Redesigning a small binder for a cotton RNase H type-1 domain-containing protein

The target is an RNase H type-1 domain-containing protein from Gossypium: MIHWNPPPSNWVKMNVDTGFSTAKQLATSGFVIKNEEGLILGSGFRVHNLVTTTTVAEAITTLHGLQFAYDMGFSQIILESNSKLTIKNLTFPGGDYSETRSVTWNTKVWVGSLSGCRFKFTTRKGNSVVHALEEKGLMTLEDYFWVEDASMEAKELADADRRFQQPS

The starting design is a 73-residue minibinder: MISRERLERILAENRELIEEYERMYPRRGSRIGPPDMSLEEYMREVARRPFSEEKLRRIIRVARRLVERARAQ

The predicted pose of the binder on its target:
Amino acid sequence: MIHWNPPPSNWVKMNVDTGFSTAKQLATSGFVIKNEEGLILGSGFRVHNLVTTTTVAEAITTLHGLQFAYDMGFSQIILESNSKLTIKNLTFPGGDYSETRSVTWNTKVWVGSLSGCRFKFTTRKGNSVVHALEEKGLMTLEDYFWVEDASMEAKELADADRRFQQPS
Amino acid sequence: MISRERLERILAENRELIEEYERMYPRRGSRIGPPDMSLEEYMREVARRPFSEEKLRRIIRVARRLVERARAQ
């Protein structure tokens, strides 16, 4: 069964997810940062107007996730996304010449501000906490960030993830 | 949990940032903390939690970035 796994000591894991409204042509991004114990260090959601494709929305989510982690003071980050294309564009040695080119470039600039950064693919089941946050963003249509907190729904899911990591 | 004296020192040291943040928010749309709290109220609430000094430091850092981004627009 696929589930969320903690990062190594001295790293944080950042999970990101994207919600998209075709009708409103907007996207939301959800973010959660956890330490090696699976405890939430920060979380939030953001709204992006005038976003027309899910591919661009997913790339923007990753860029803004790195910005948030950097602003929180973290410099060794594993970023997980359920967007295979976004992960490929950021881990492949070739250039991104698609519609996401400028976003990918900006993301790589932000990576240069970090001591270490790794990008990994995860499934939706491994990303349940941040999915709850981006859904909240679609409902509220406002940007919110928390330090060492999250919405109630996201906190409950994070607690479930931690139970998979602890011997019982 | 930090002492009242330490909290008031942190607030005083960051008074200009707190005032600038409140002038710009909500004009710029991004915020940290619950929607019904000012930045100072949020910092006071967080100060009552365990490990509060590091939490306050992160709040300050995020707020500073939000203000800097808002000024660049």

All structures and outcomes here are computed, so every change in binding is a prediction rather than a measurement.

What does R71K, in the binder's third helix, do? It comes out level with the starting design in the prediction. Neither arginine nor lysine holds a lasting contact with the target here, and the positive charge is preserved. The mutation is not kept.

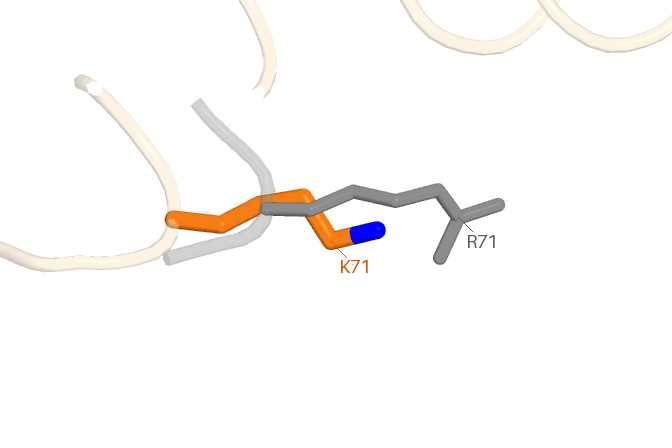
R71K, with no target residue near enough to draw; close-ups show the old side chain in gray, the new one in orange and target residues in blue. The close-ups each come from a single predicted structure, whose polar contacts are dashed; a bond that most other predictions lack is treated as absent in the text.

How does R65V fare in the same helix? The prediction puts it behind. The arginine lies against the target's D71 and forms a salt bridge with it. Valine is short and uncharged, and with it the binder can no longer be placed reliably, which suggests that this charge pair helps anchor the helix.

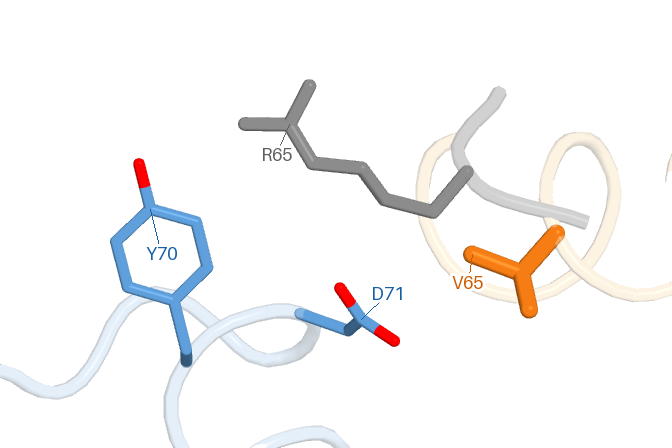
R65V beside the target's Y70 and D71.

What about M24R, in the first helix? It makes no real difference to the prediction. Neither side chain engages the target, so the added charge has no partner there. The starting design remains the best design so far.

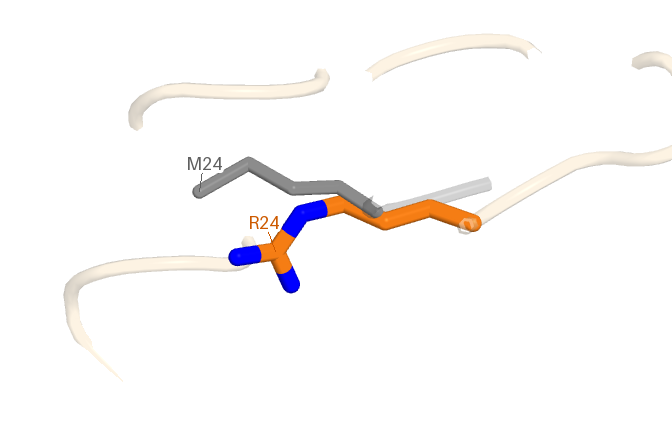
M24R, with no target residue close enough to show.

What happens with G33I, in the loop after that helix? This one comes out behind in the prediction. The glycine makes a backbone-to-backbone hydrogen bond with the target's F145, which lies in a strand, and the isoleucine version has no dependable bound arrangement. Glycine can adopt backbone angles that a branched residue cannot, and the loop may need that freedom to meet the strand.

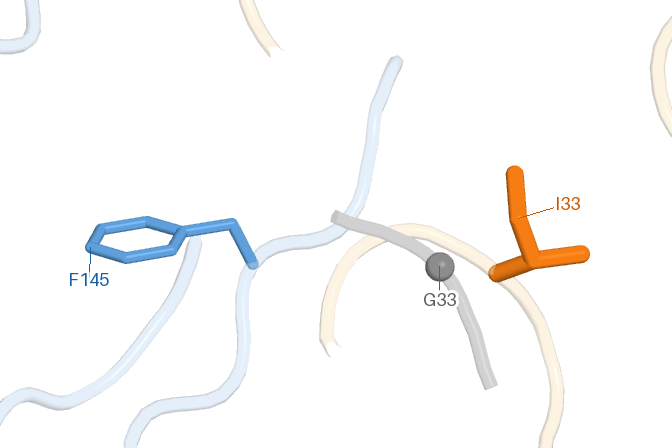
G33I next to the target's F145.

How does P35R do, further along the loop? It comes out ahead in the prediction. Proline simply rests against the target's Y144. Arginine keeps that contact, adds a backbone hydrogen bond with the same residue and forms a salt bridge with the target's E142. A long, positive side chain plausibly suits an aromatic ring with an acid nearby.

Other contacts shift too. The binder's R31 now leans on the target's E142, while its R69 moves against the target's R46 and trades a salt bridge with the target's D71 for one with D143. The binder's Y42 loses its hydrogen bond to the backbone of the target's V147. P35R is carried forward in the best design so far.

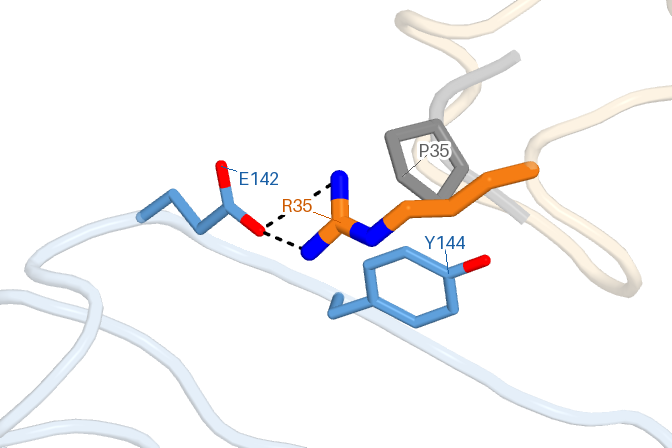
P35R with the target's E142 and Y144.

What is the effect of Y42F, in the second helix? The design lands far behind in the prediction. The tyrosine now only grazes the target's V147, yet removing its hydroxyl leaves the complex without a trustworthy model. So light a contact does not explain the loss, though the hydroxyl's earlier hydrogen bond hints at a role. Y42 stays.

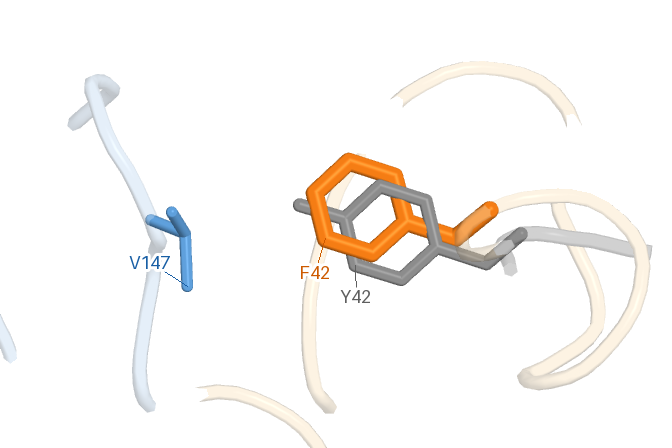
Y42F near the target's V147.

What comes of combining E22K/R69T/R71K? Together they come out ahead in the prediction. Binder positions 22, in the first helix, and 71 stay clear of the target. At 69, arginine has a salt bridge with the target's D143 but also presses a positive charge against the target's R46. Threonine gives up the bridge and still touches R46, without the repulsion.

Elsewhere, the binder's R31 gains contact with the target's D143, and its V62 with the target's F68. The binder's K55 settles against the target's V147 and loses its salt bridge with E148. Relief of the charge clash is a reasonable guess at the cause, but this round cannot separate the mutations. All three enter the best design so far.

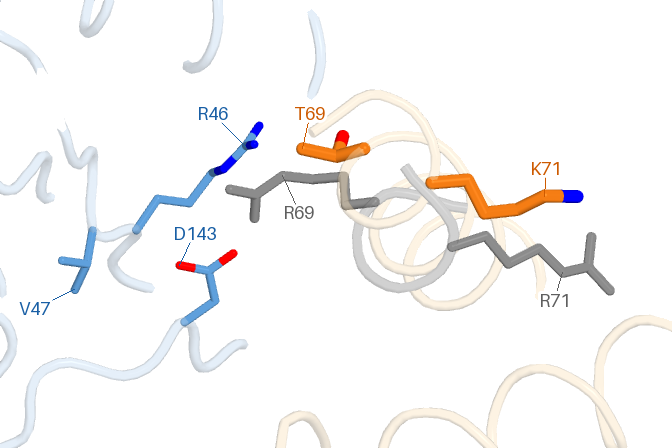
R69T/R71K with the target's R46, V47 and D143.

Where does A63I, in the third helix, leave the design? Far behind in the prediction. Neither residue makes sustained contact with the target. Some contacts even appear, including one between the binder's I32 and the target's F145, while the binder's K55 swaps the target's V147 for a salt bridge with E148. These shifts do not account for the drop; the larger side chain may crowd the binder's own fold.

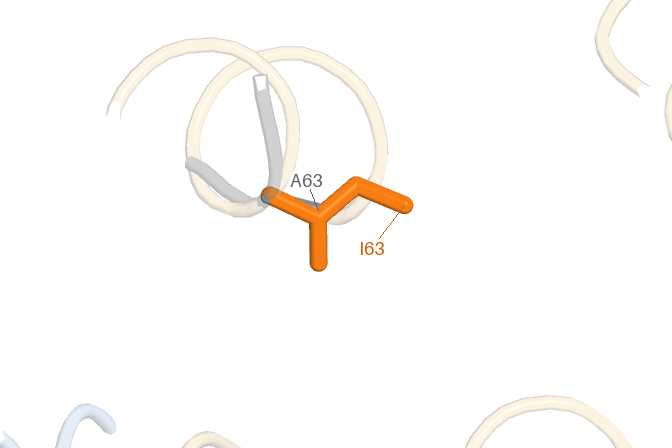
A63I, with no target residue within drawing range.

How does the trio P26A/F51A/L66Y compare? It comes out about even in the prediction. The binder's loop positions 26 and 51 do not engage the target before or after. In the third helix, L66 sits against the target's F145, and tyrosine extends that contact to the target's R46 and D143, hydrogen bonding with the latter. The binder's T69 also gains a hydrogen bond to the target's R46, and its V62 meets the target's M72, while its R31 leaves the target's E142. The wider footprint brings no net gain, and the set is dropped.

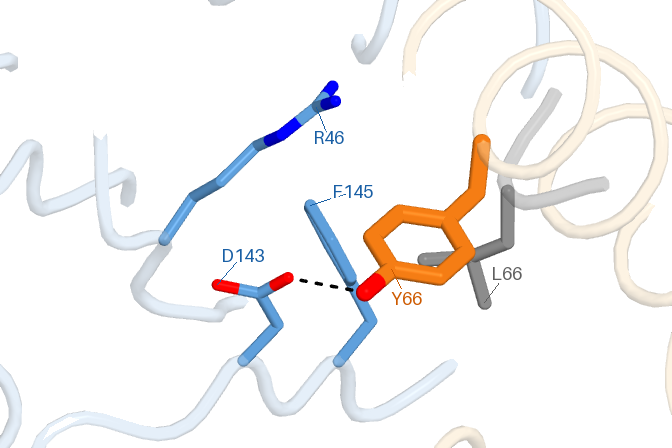
L66Y among the target's R46, D143 and F145.

What does R35F do to the loop? The prediction leaves it well behind the best design so far. Arginine lies along the target's Y144, and phenylalanine touches that residue plus the target's K136 and W146. Those extra contacts evidently cannot replace what arginine offers, possibly its charge near the target's E142, although that salt bridge does not appear in every model.

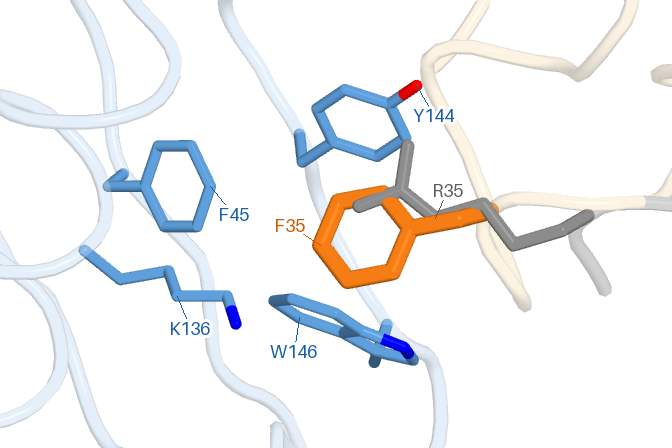
R35F with the target's F45, K136, Y144 and W146.

And L66Y on its own? It falls far behind in the prediction. This time tyrosine touches only the target's F145, as leucine does. The binder's R31 loses both its contact and its salt bridge with the target's E142, although the binder's Y42 and K55 regain their bonds to the target's V147 and E148. The bulky ring may unsettle the neighbouring loop. Since the same mutation is tolerated alongside P26A/F51A, its cost appears to depend on the rest of the binder.

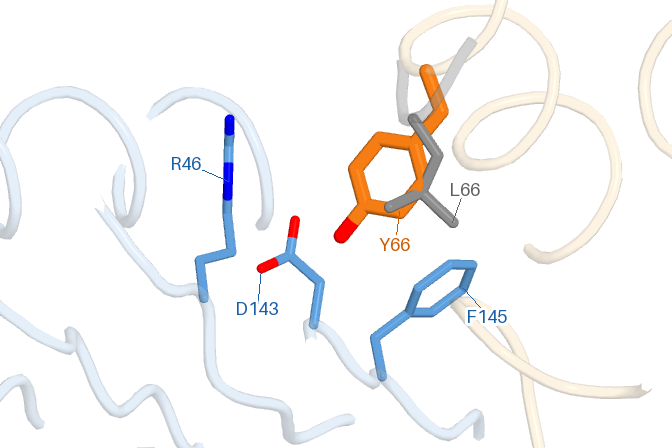
L66Y as a single mutation, with the target's R46, D143 and F145.

How does L17I, in the first helix, turn out? It comes out behind in the prediction. Neither side chain engages the target, so the contacts offer no explanation. Isoleucine branches closer to the backbone than leucine and may fit the binder's helix less well.

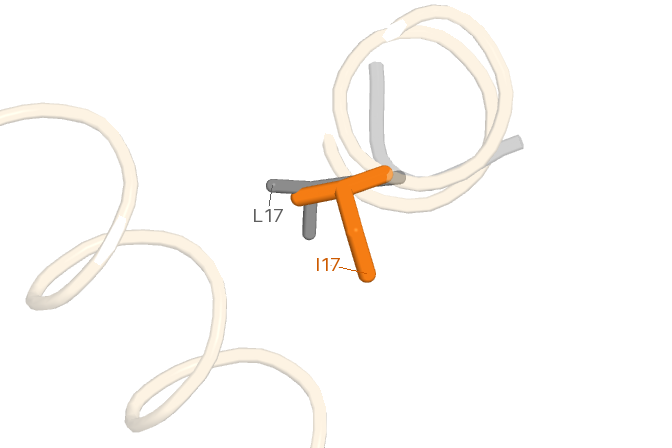
L17I, with no target residue near enough to appear.

What changes with M24K? In the prediction, the design holds level. Lysine stays off the target, as methionine and arginine do at this position, and the only new contact is a hydrogen bond between the binder's T69 and the target's R46. The methionine is retained.

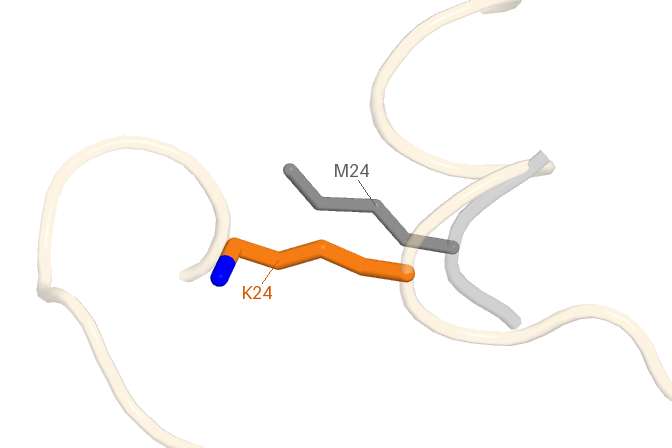
M24K, with no target residue close enough to draw.

What happens when R27Y/R65K/T69E go in together? They come out a long way behind in the prediction. Beforehand, the binder's loop residue R27 has a salt bridge with the target's E142. Its R65 has one with the target's D71 and also lies against the target's W110, and its T69 touches the target's R46. Afterwards, the binder's position on the target is too uncertain to read contacts from.

Tyrosine removes a charge, lysine lacks arginine's broad, flat tip, and glutamate, though it could pair with the target's R46, brings a negative charge near the target's D143. Any of these could contribute, and none can be singled out.

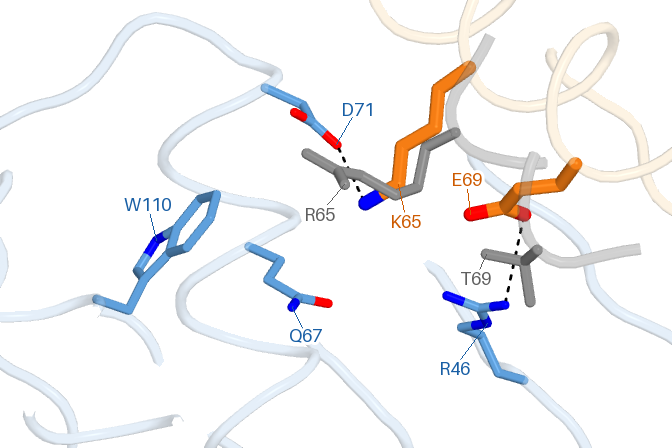
R65K/T69E with the target's R46, Q67, D71 and W110.

How does R58M fare in the third helix? It trails the best design so far in the prediction. Arginine lies across the target's M72, F74 and V147, hydrogen bonds to the backbone of M72 and forms a salt bridge with the target's E148. Methionine keeps only the nonpolar contacts with M72 and V147. The binder's K55 picks up a bridge to E148, but its R61 loses a hydrogen bond to the backbone of the target's D71, and its R31 loses touch with the target's D143. The site seems to want both arginine's greasy stem and its charged end.

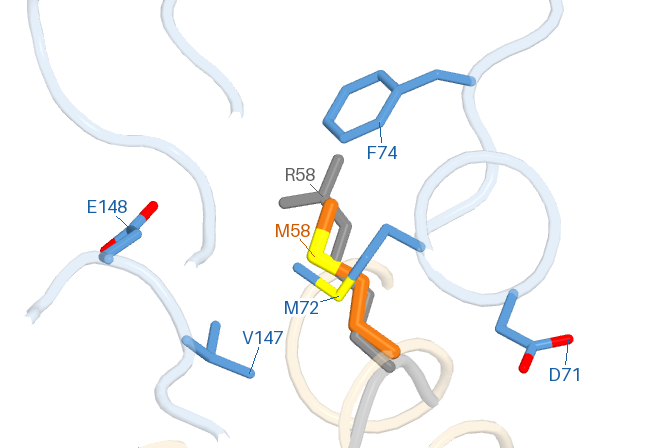
R58M with the target's D71, M72, F74, V147 and E148.

What about R35L? It comes out far behind in the prediction. Leucine touches the target's Y144 just as arginine does, so that contact alone does not explain the gap. Proline, phenylalanine and leucine all do worse than arginine here, which points to a preference for its positive, hydrogen-bonding tip beside this acidic stretch of the target.

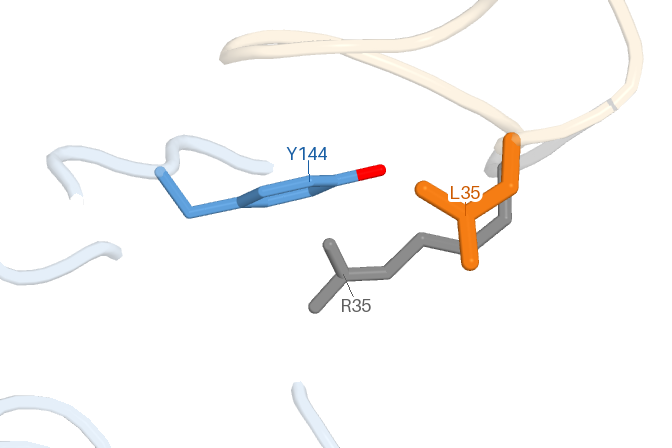
R35L against the target's Y144.

What does L66Q do? It comes out ahead in the prediction and is kept. Glutamine rests against the target's F145 as leucine does, and the binder's I32 gains a contact with the target's V147. The contacts say little more about why. A slim, polar side chain may suit this spot, between an aromatic ring and charged residues, better than leucine or the bulkier tyrosine.

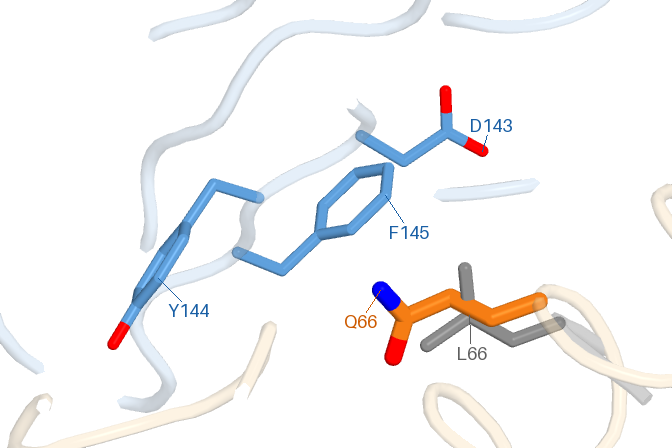
L66Q with the target's D143, Y144 and F145.

The best design overall carries E22K/P35R/L66Q/R69T/R71K. It comes out far ahead of the start in the prediction, with a confidently modelled interface.

Its sequence is: MISRERLERILAENRELIEEYKRMYPRRGSRIGPRDMSLEEYMREVARRPFSEEKLRRIIRVARRQVETAKAQ

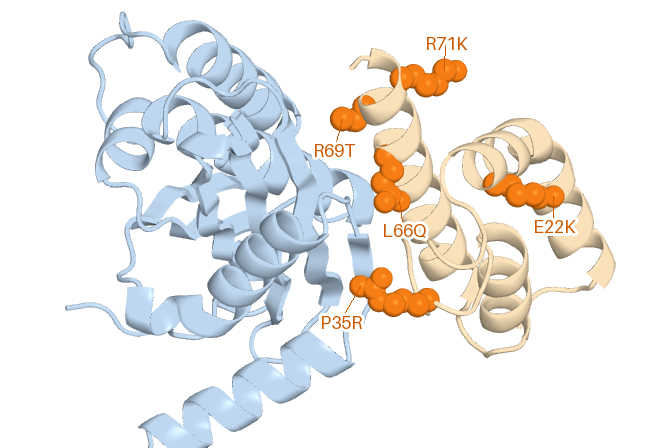
The whole final complex, with the target in pale blue, the binder in pale orange and the side chains that differ from the start as orange spheres.

For this target, the predictions favor a loop and a helix working together. In the loop, the binder's R31 and G33 pair backbone to backbone with the target's F145, and glycine is preferred to isoleucine at 33. Arginines at binder positions 31 and 35 lie against the target's Y144 and complement its acidic E142.

Along the third helix, the predictions favor arginine at 58, reaching the target's M72 and E148, and at 65, reaching its D71 and W110, with the binder's R61 also holding D71. The binder's I59 and V62 supply nonpolar contacts to the target's V147, F68 and F145, joined at V147 by the binder's I32 and K55. Glutamine is the best residue tried at 66. A small, neutral threonine fits at 69 beside the target's R46, though it was never tested alone.

The predictions disfavor hydrophobic replacements for the arginines at 35, 58 and 65, and tyrosine at 66 on its own. They also favor leaving the binder's L17, Y42 and A63 in place, even though these touch the target little or not at all, while binder positions 24 and 71 accept the substitutions tried.